# Side chain by side chain: a minibinder for a SHOCT domain-containing protein

The surface this binder covers has two parts. One is a set of loops and strand edges displaying aromatic and aliphatic side chains among several positive charges. The other is a helical patch where leucines and isoleucines sit beside acids and lysines. Both belong to a SHOCT domain-containing protein from Flavobacteriaceae.

The target sequence: MTVKLYLIITLIVLSISSSYGQNDFATVNIYRPKMMYGSGARHHFIINGEKVCTLKSGGHLEYKVFNSDSLTIGVYAVALGTRGKLTKYHVNVEKGNEYYFKVRPKFNSVLMEEIEEPVLEKKLDYRLVEKHTDKAESLTINIESKNAESNSKESNADKLRELKKLLDDGIITQEDFDKKKEELLREY

The starting minibinder, 63 residues with a helix and four strands: DEEAKKFFEYALSLAEKNPNVEIKEYVKEENRRVYEFTYKDEDGDTVKEIYVFKDGKFTVIRL

Folding the sequences together gives this model.
């Protein structure tokens, strides 16, 4: 038996072994990376016809799928009191697998794209995590960090600079400046 | 960049078309535009946001 045949058998055995530990659900991760524009909007998610959550800029939805091999993920933005276009994405899933998507605003809609790896942590606010599932008894699982205000370190430096200019121009008050500066520095 | 400019102009058009959004224009310069939008969110809370477009960059500051 050739060395090449032994290597092939070894690779097959390693693949089989990793499959034995798989969960009875698929995990769908939807990231909304921090961006300098569109951050004032909330993205609303409807999965298989049910409203699941909203995401602020920097947010992340972790959705566990127990009861289906496919999802219809509907997303729309609400900005400035206006609901944008609902866009639907169809996703096939297999139990034991993890899937990763990112969303960003695109005019009156939300663009969702599949990605191979999780979004970099500097573009996320881990306090803005929404954990949900299609398993009915798990619908009451709470998200402990959904009250956090999200800003990236890169965005915070730009915001601090602009915040100071708004104060100097008399557009915001000293009280507004001090409050928002403390918020940005606390997150930095 | 060009996308940030288009999104800023789109956001401004939404605010202008929505009578429930109060608009204050603070700065309209060649390389810097600053708007304040006041509106009620989906939960009924009053939101004030400062939209800044400067040198091809669009920044939102929620007060």
């Amino acid at each position: 038996m050739t060395v090449k045949l032994y290597l092939i058998i070894t690779l097959i055995v390693l693949s089989i072994s990793s499959s034995y530990g798989q969960n009875d659900f698929a995990t769908v991760n939807i990231y909304r990376p921090k961006m300098m524009y569109g951050s004032g909007a909330r993205h609303h998610f409807i999965i298989n016809g049910e409203k699941v959550c909203t995401l602020k800029s920097g947010g992340h939805l972790e959705y566990k799928v127990f009861n289906s091999d496919s999802l219809t993920i509907g997303v729309y933005a609400v900005a400035l009191g206006t609901r944008g276009k609902l866009t639907k994405y169809h996703v096939n899933v297999e139990k034991g697998n993890e899937y990763y998507f990112k969303v960003r605003p695109k005019f009156n809609s939300v663009l969702m794209e599949e990605i191979e790896e999780p979004v970099l942590e500097k573009k996320l606010d881990y306090r803005l995590v929404e954990k949900h599932t299609d398993k009915a008894e798990s619908l009451t699982i709470n998200i402990e960090s959904k009250n956090a205000e999200s800003n990236s370190k890169e965005s915070n430096a730009d915001k601090l600079r602009e915040l100071k200019k708004l104060l100097d121009d008399g557009i915001i008050t000293q009280e507004d400046f001090d409050k928002k500066k403390e918020e940005l520095l606390r997150e930095y | 960049d060009e996308e940030a400019k288009k999104f800023f102009e789109y956001a401004l058009s939404l605010a202008e078309k929505n009578p429930n959004v109060e608009i204050k224009e603070y700065v309209k310069e060649e390389n810097r535009r600053v708007y304040e939008f006041t509106y009620k969110d989906e939960d009924g809370d009053t939101v004030k946001e400062i939209y800044v477009f400067k040198d091809g960059k669009f920044t939102v500051i929620r007060l």

Every effect described here rests on a modelled interface, so structures and outcomes alike are computed, not measured. Each trial makes its swaps in the baseline, the best design so far.

## Y35R

The binder's Tyr35, on strand 2, has no lasting contact with the target. In the model, does Y35R tighten or loosen the complex?

Neither: predicted binding is about the same, and the baseline stays. Arg35 finds no steady partner either, which probably explains why the position accepts such different chemistry.

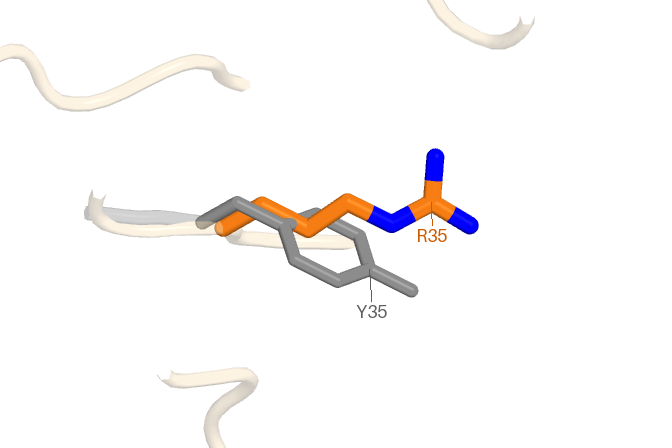
Y35R, with no target residue near enough to draw; close-ups show old side chains in gray, new ones in orange and target residues in blue. These views use one predicted model apiece and draw its polar contacts as dashes; the description keeps to bonds found in a majority of the models.

## E3R/A4V

In the binder's helix, Glu3 forms a salt bridge with target Arg104 and hydrogen-bonds to target Tyr37. Both Glu3 and Ala4 rest against that tyrosine. Does the E3R/A4V variant lose predicted affinity?

Yes, it does, and the model cannot place it with confidence. Arginine may be repelled by Arg104, or valine may crowd Tyr37, but the paired swaps cannot be judged separately.

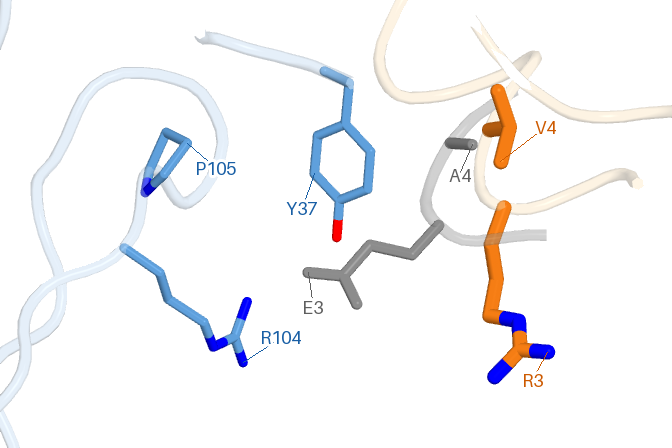
E3R/A4V overlaid on the baseline pose, with target Tyr37, Arg104 and Pro105.

## R32E

Arg32, on binder strand 2, makes salt bridges with target Glu162 and Asp169 while lying against the like-charged Lys165. What happens to predicted binding with R32E?

Very little, so the baseline stands. Glu32 holds no steady contact with the target. The salt bridges may be worth less than they look, perhaps because the repulsion from Lys165 disappears along with them.

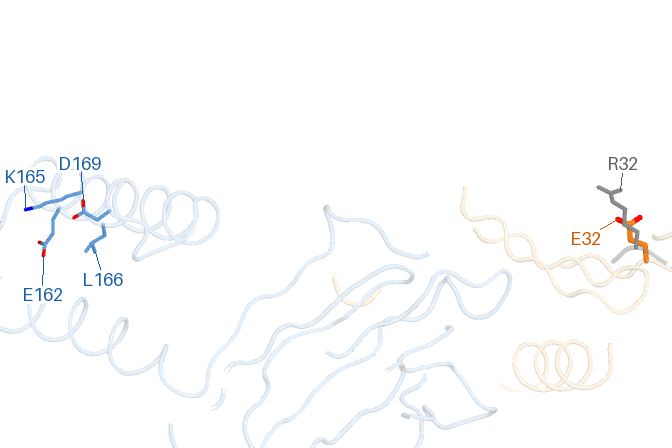
R32E with target Glu162, Lys165, Leu166 and Asp169.

## F58L

Phe58, on binder strand 4, leans on target Tyr37. Is modelled binding better after F58L, or not?

Better, yes, and this becomes the baseline. Leu58 keeps the contact with Tyr37. Elsewhere, binder Leu14, Lys28 and Glu29 reach target Ala79, Asp169 and Lys165 respectively, while Glu3 leaves Tyr37 and Tyr51 leaves target Leu80. A smaller hydrophobic side chain may let the binder settle more comfortably.

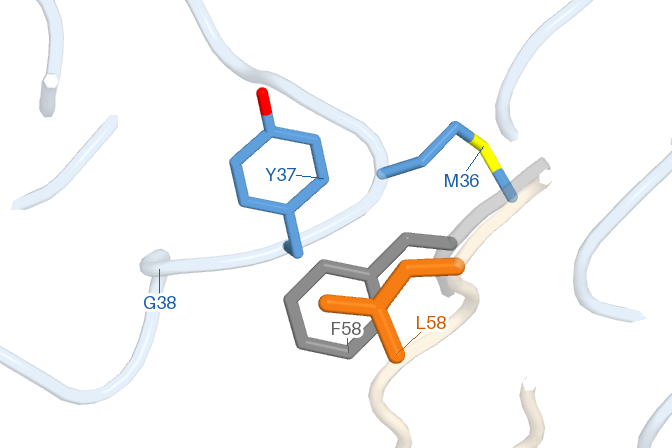
F58L with target Met36, Tyr37 and Gly38.

## A15F/Y26M

The binder's Ala15, in the helix, just grazes target Leu80, and its Tyr26, on strand 1, sits against target Ile171. Is A15F/Y26M predicted to harm or help the complex?

It is predicted to be very harmful, and no reliable pose emerges. Phenylalanine may not fit where alanine does, or methionine may be a poor substitute for a flat ring. Either swap could be responsible.

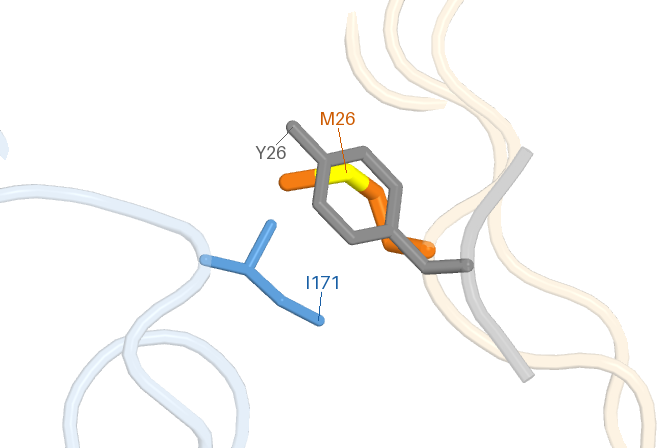
Y26M with target Ile171.

## N18Y/E49W

Asn18, in a binder loop, hydrogen-bonds to the backbone of target Leu80. Glu49, on strand 3, brushes target Gly40 and Leu80. Does N18Y/E49W tighten or loosen the modelled complex?

It loosens it greatly, leaving the binder's placement uncertain. Two large rings near Leu80 may be more than the space allows, though neither is tested alone.

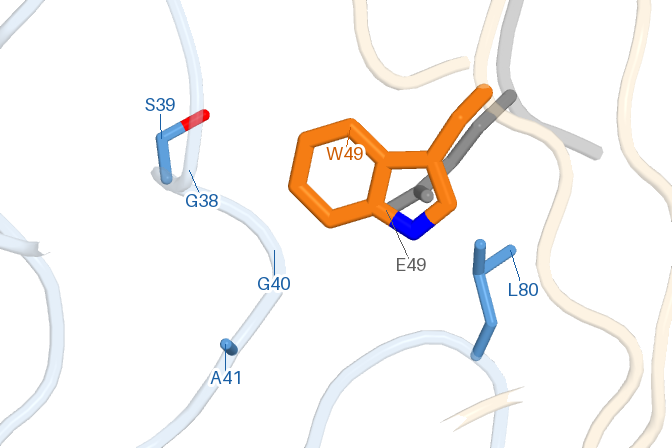
E49W overlaid on the baseline pose, with target Gly38, Ser39, Gly40, Ala41 and Leu80.

## R32M

The baseline's Arg32 still pairs with target Glu162 and Asp169 and touches Lys165. Does the R32M variant lose predicted affinity?

Yes, the model expects weaker binding. Met32 contacts target Tyr188 and the pose shifts, separating binder Tyr26 from Ile171, Leu14 from Ala79 and Lys28 from Asp169. Since glutamate is tolerated here in the starting design, lost salt bridges are an incomplete explanation. A greasy side chain may instead draw the binder into a poorer position.

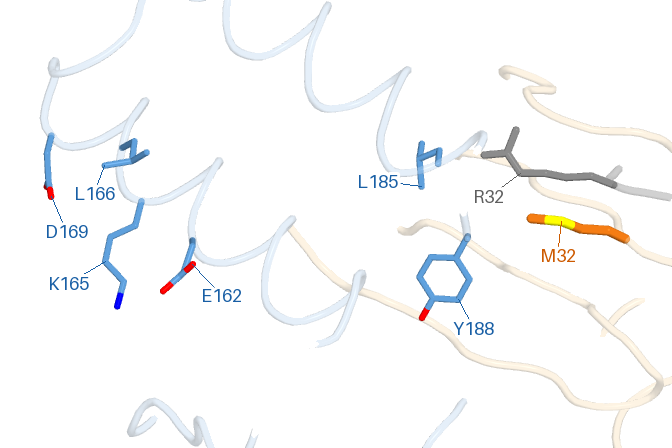
R32M with target Glu162, Lys165, Leu166, Asp169, Leu185 and Tyr188.

## K6E/V21I

Lys6, in the binder's helix, lies against target Phe107, while Val21, in a loop, only skims target Leu80. What happens to modelled binding if we go with K6E/V21I?

It improves greatly, and both swaps join the baseline. The new contacts are light: Glu6 grazes target Lys106 and Phe107, and Ile21 grazes Leu80 and Thr82. Binder Asn18 even loses its hydrogen bond to Leu80. An acid plausibly suits Lys106 better than another lysine, and isoleucine may fill the loop better, but the credit cannot be divided.

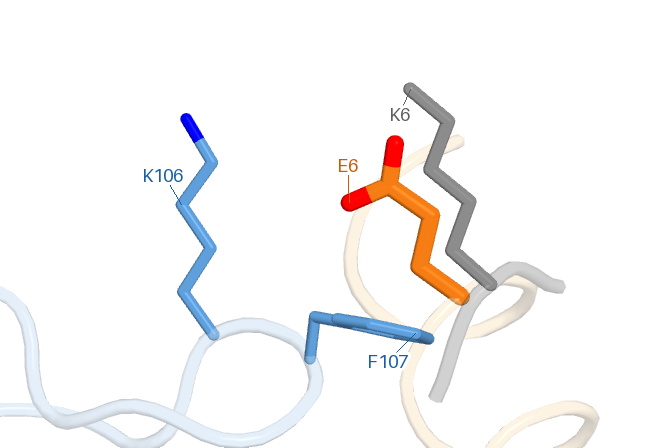
K6E with target Lys106 and Phe107.

## Y10F

Tyr10, in the binder's helix, packs against target Phe107 and Asn108. Is predicted binding better after Y10F, or not?

No, it is much worse. Phe10 touches the same residues, although binder Glu3 loses its packing on target Lys106 and Ala4 leaves Tyr37. Only a hydroxyl has been removed, so that group seems to matter, but the contacts do not show why.

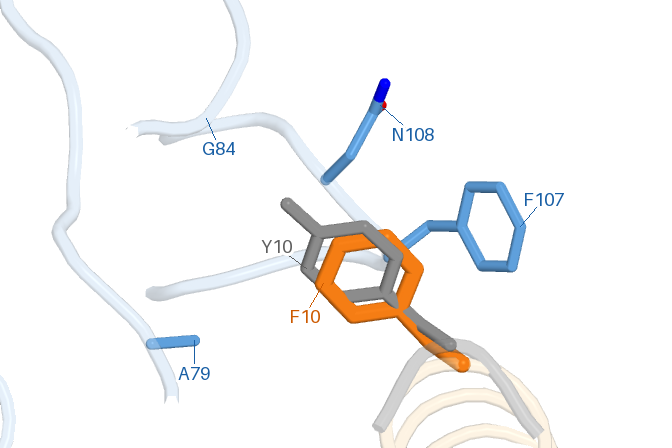
Y10F with target Ala79, Gly84, Phe107 and Asn108.

## I21N

The binder's Ile21 makes only glancing contact with target Leu80 and Thr82. In the model, is I21N harmful or helpful?

Harmful: predicted binding weakens. Asn21 hydrogen-bonds to the backbone of Leu80, and nearby binder residues gain contacts with Leu80 and Thr82. However, binder Leu14 loses target Ala79, and Thr59 loses Met36. The new bond apparently does not repay the loss of a branched hydrophobic side chain.

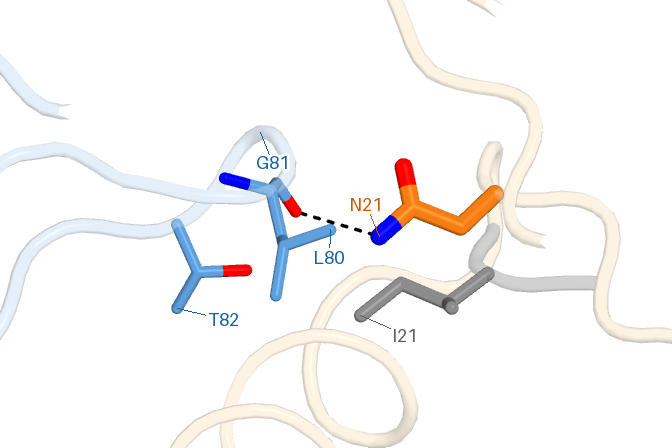
I21N with target Leu80, Gly81 and Thr82.

## V52P

Val52, on binder strand 3, rests on Leu166 in the target's helical patch. Does V52P tighten or loosen the computed complex?

It loosens it considerably. Pro52 has no steady target contact, the pose shifts, and binder Tyr26 comes away from Ile171. Proline lacks the backbone NH used in strand pairing, so it probably distorts the sheet as well as giving up the packing.

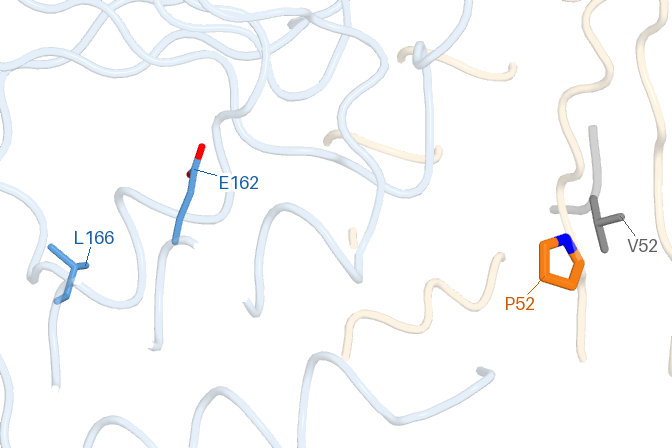
V52P with target Glu162 and Leu166.

## I21M

Back in the binder's loop, Ile21 lightly touches target Leu80 and Thr82. Does the I21M variant lose affinity in the model?

Yes, predicted affinity falls sharply, even though Met21 packs more fully against Leu80. The contacts do not account for this. Valine and isoleucine both branch next to the backbone, unlike asparagine and methionine, so that compact shape may be what supports the loop.

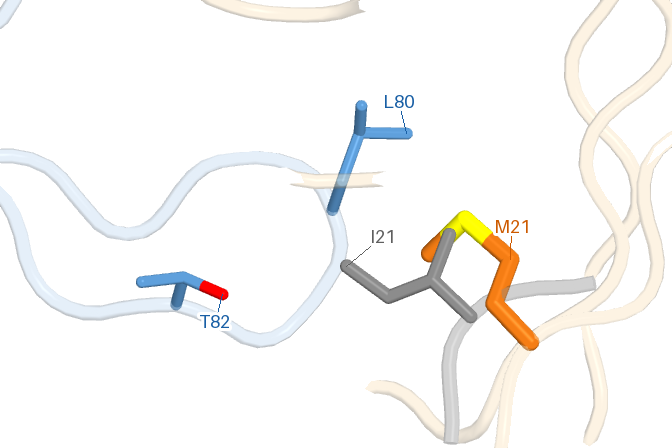
I21M with target Leu80 and Thr82.

## N20K

Asn20, in the same binder loop, has no regular partner on the target. What happens to predicted binding with N20K?

It improves, and Lys20 enters the baseline. The lysine makes no steady target contact either, and binder Glu3 stops packing against target Lys106. Neither observation explains the gain, which could come from the loop's shape or the binder's overall charge.

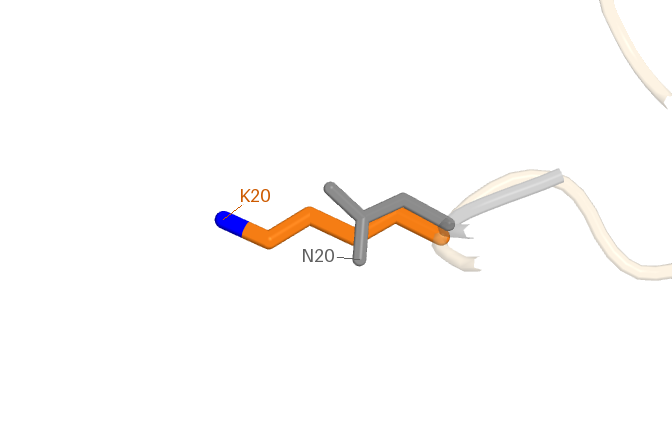
N20K, with no target residue near enough to draw.

## Y26F/L58F

The binder's Tyr26 sits on target Ile171, and its Leu58 on target Tyr37. Is computed binding better after Y26F/L58F, or not?

No, it is far worse. Each phenylalanine keeps its predecessor's partner, but binder Val60 loses Tyr37 and Glu3 loses a salt bridge to target Lys106, while contacts shuffle on the helical patch. The result agrees with the earlier preference for leucine at 58, although the missing hydroxyl at 26 may also contribute.

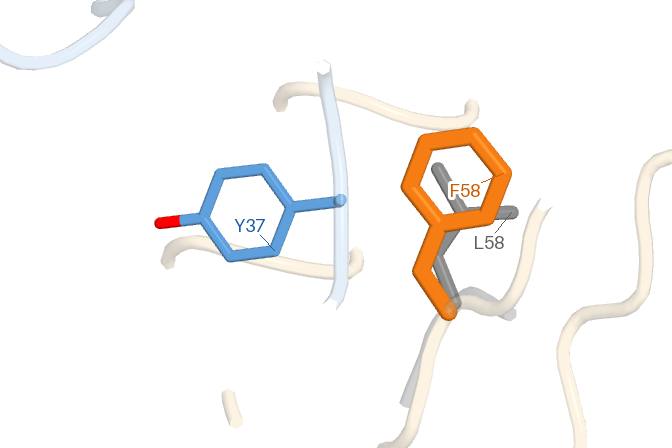
L58F with target Tyr37.

## E3D/E49K

Binder Glu3 forms salt bridges with target Arg104 and Lys106, while Glu49 scarcely reaches target Gly40. Is E3D/E49K expected to harm or help the complex?

The model finds it very harmful. Asp3 keeps both salt bridges and Lys49 still grazes Gly40, but binder Phe7 loses target Gly38 and Glu42 loses Arg42. The shorter acid may tug the helix out of place, or lysine may be unwelcome near a loop carrying Arg42. This trial cannot distinguish the two.

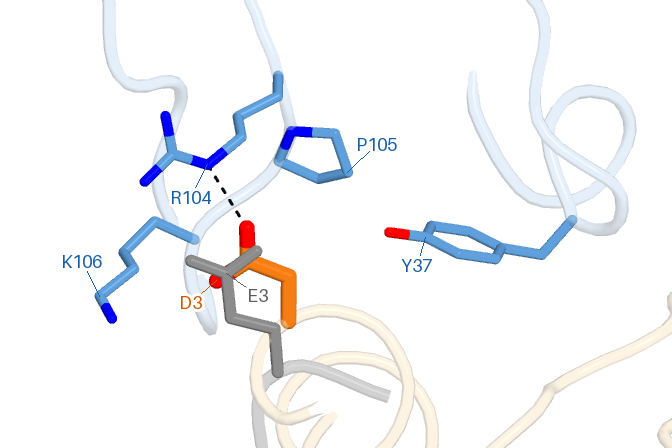
E3D with target Tyr37, Arg104, Pro105 and Lys106.

## D43E/L58V

Asp43, in a binder loop, pairs with target Arg42, and Leu58 lies against target Tyr37. In the model, does D43E/L58V tighten or loosen the complex?

It loosens it substantially. Glu43 fails to hold the salt bridge, and binder Glu42 also leaves Arg42. Val58 forms a backbone hydrogen bond with Tyr37 in place of the packing. Side-chain length could matter at either site, since the acid grows while the hydrophobic residue shrinks.

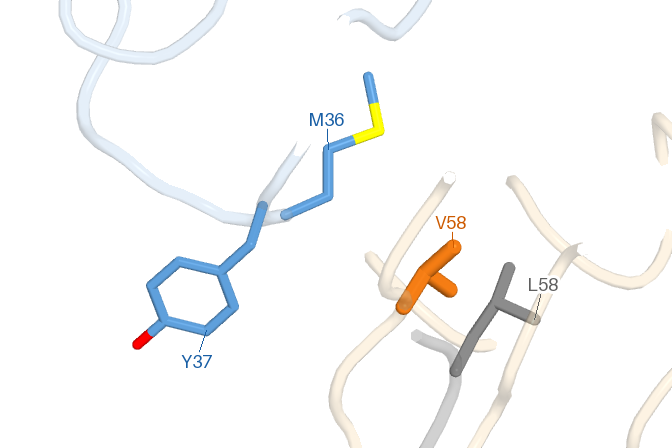
L58V with target Met36 and Tyr37.

## The best design

The best design carries K6E/N20K/V21I/F58L. It is predicted to bind far better than the start, and its interface is modelled with confidence. In this model, Glu6 forms a salt bridge with target Lys106 and Ile21 packs against Leu80.

The final sequence: DEEAKEFFEYALSLAEKNPKIEIKEYVKEENRRVYEFTYKDEDGDTVKEIYVFKDGKLTVIRL

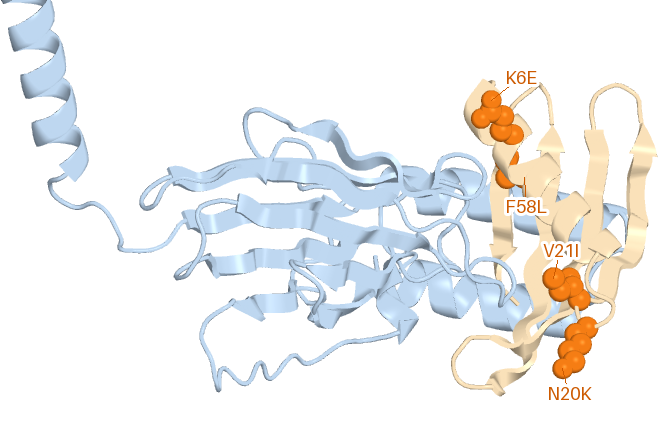
The whole final complex, with the target in pale blue, the binder in pale orange and the side chains that differ from the start as orange spheres.

## What this target wants

The predictions favor hydrophobic cover on three areas. Target Tyr37 takes binder Ala4, Phe7, Leu58 and Val60, with leucine preferred to phenylalanine at 58. Target Leu80 takes Ala11, Phe37, Tyr39 and Ile21, where a compact, branched side chain does best. On the helical patch, binder Ile50 and Val52 cover Leu166, Tyr26 and Val34 cover Ile171, and Ile61 and Leu63 meet Leu163 and Ile172. Beside target Phe107 and Asn108, position 10 is best left as tyrosine.

The favored design also sets acids against the target's positive charges: Glu3 and Glu6 near Arg104 and Lys106, and Asp43 at Arg42, though none is tested alone. Position 32 appears to accept either charge, and lysine beats asparagine at 20.

The predictions argue against proline at 52, methionine at 21 or 32, asparagine at 21 and phenylalanine at 10. Extra aromatic bulk near Leu80 also looks risky, on the evidence of paired swaps only.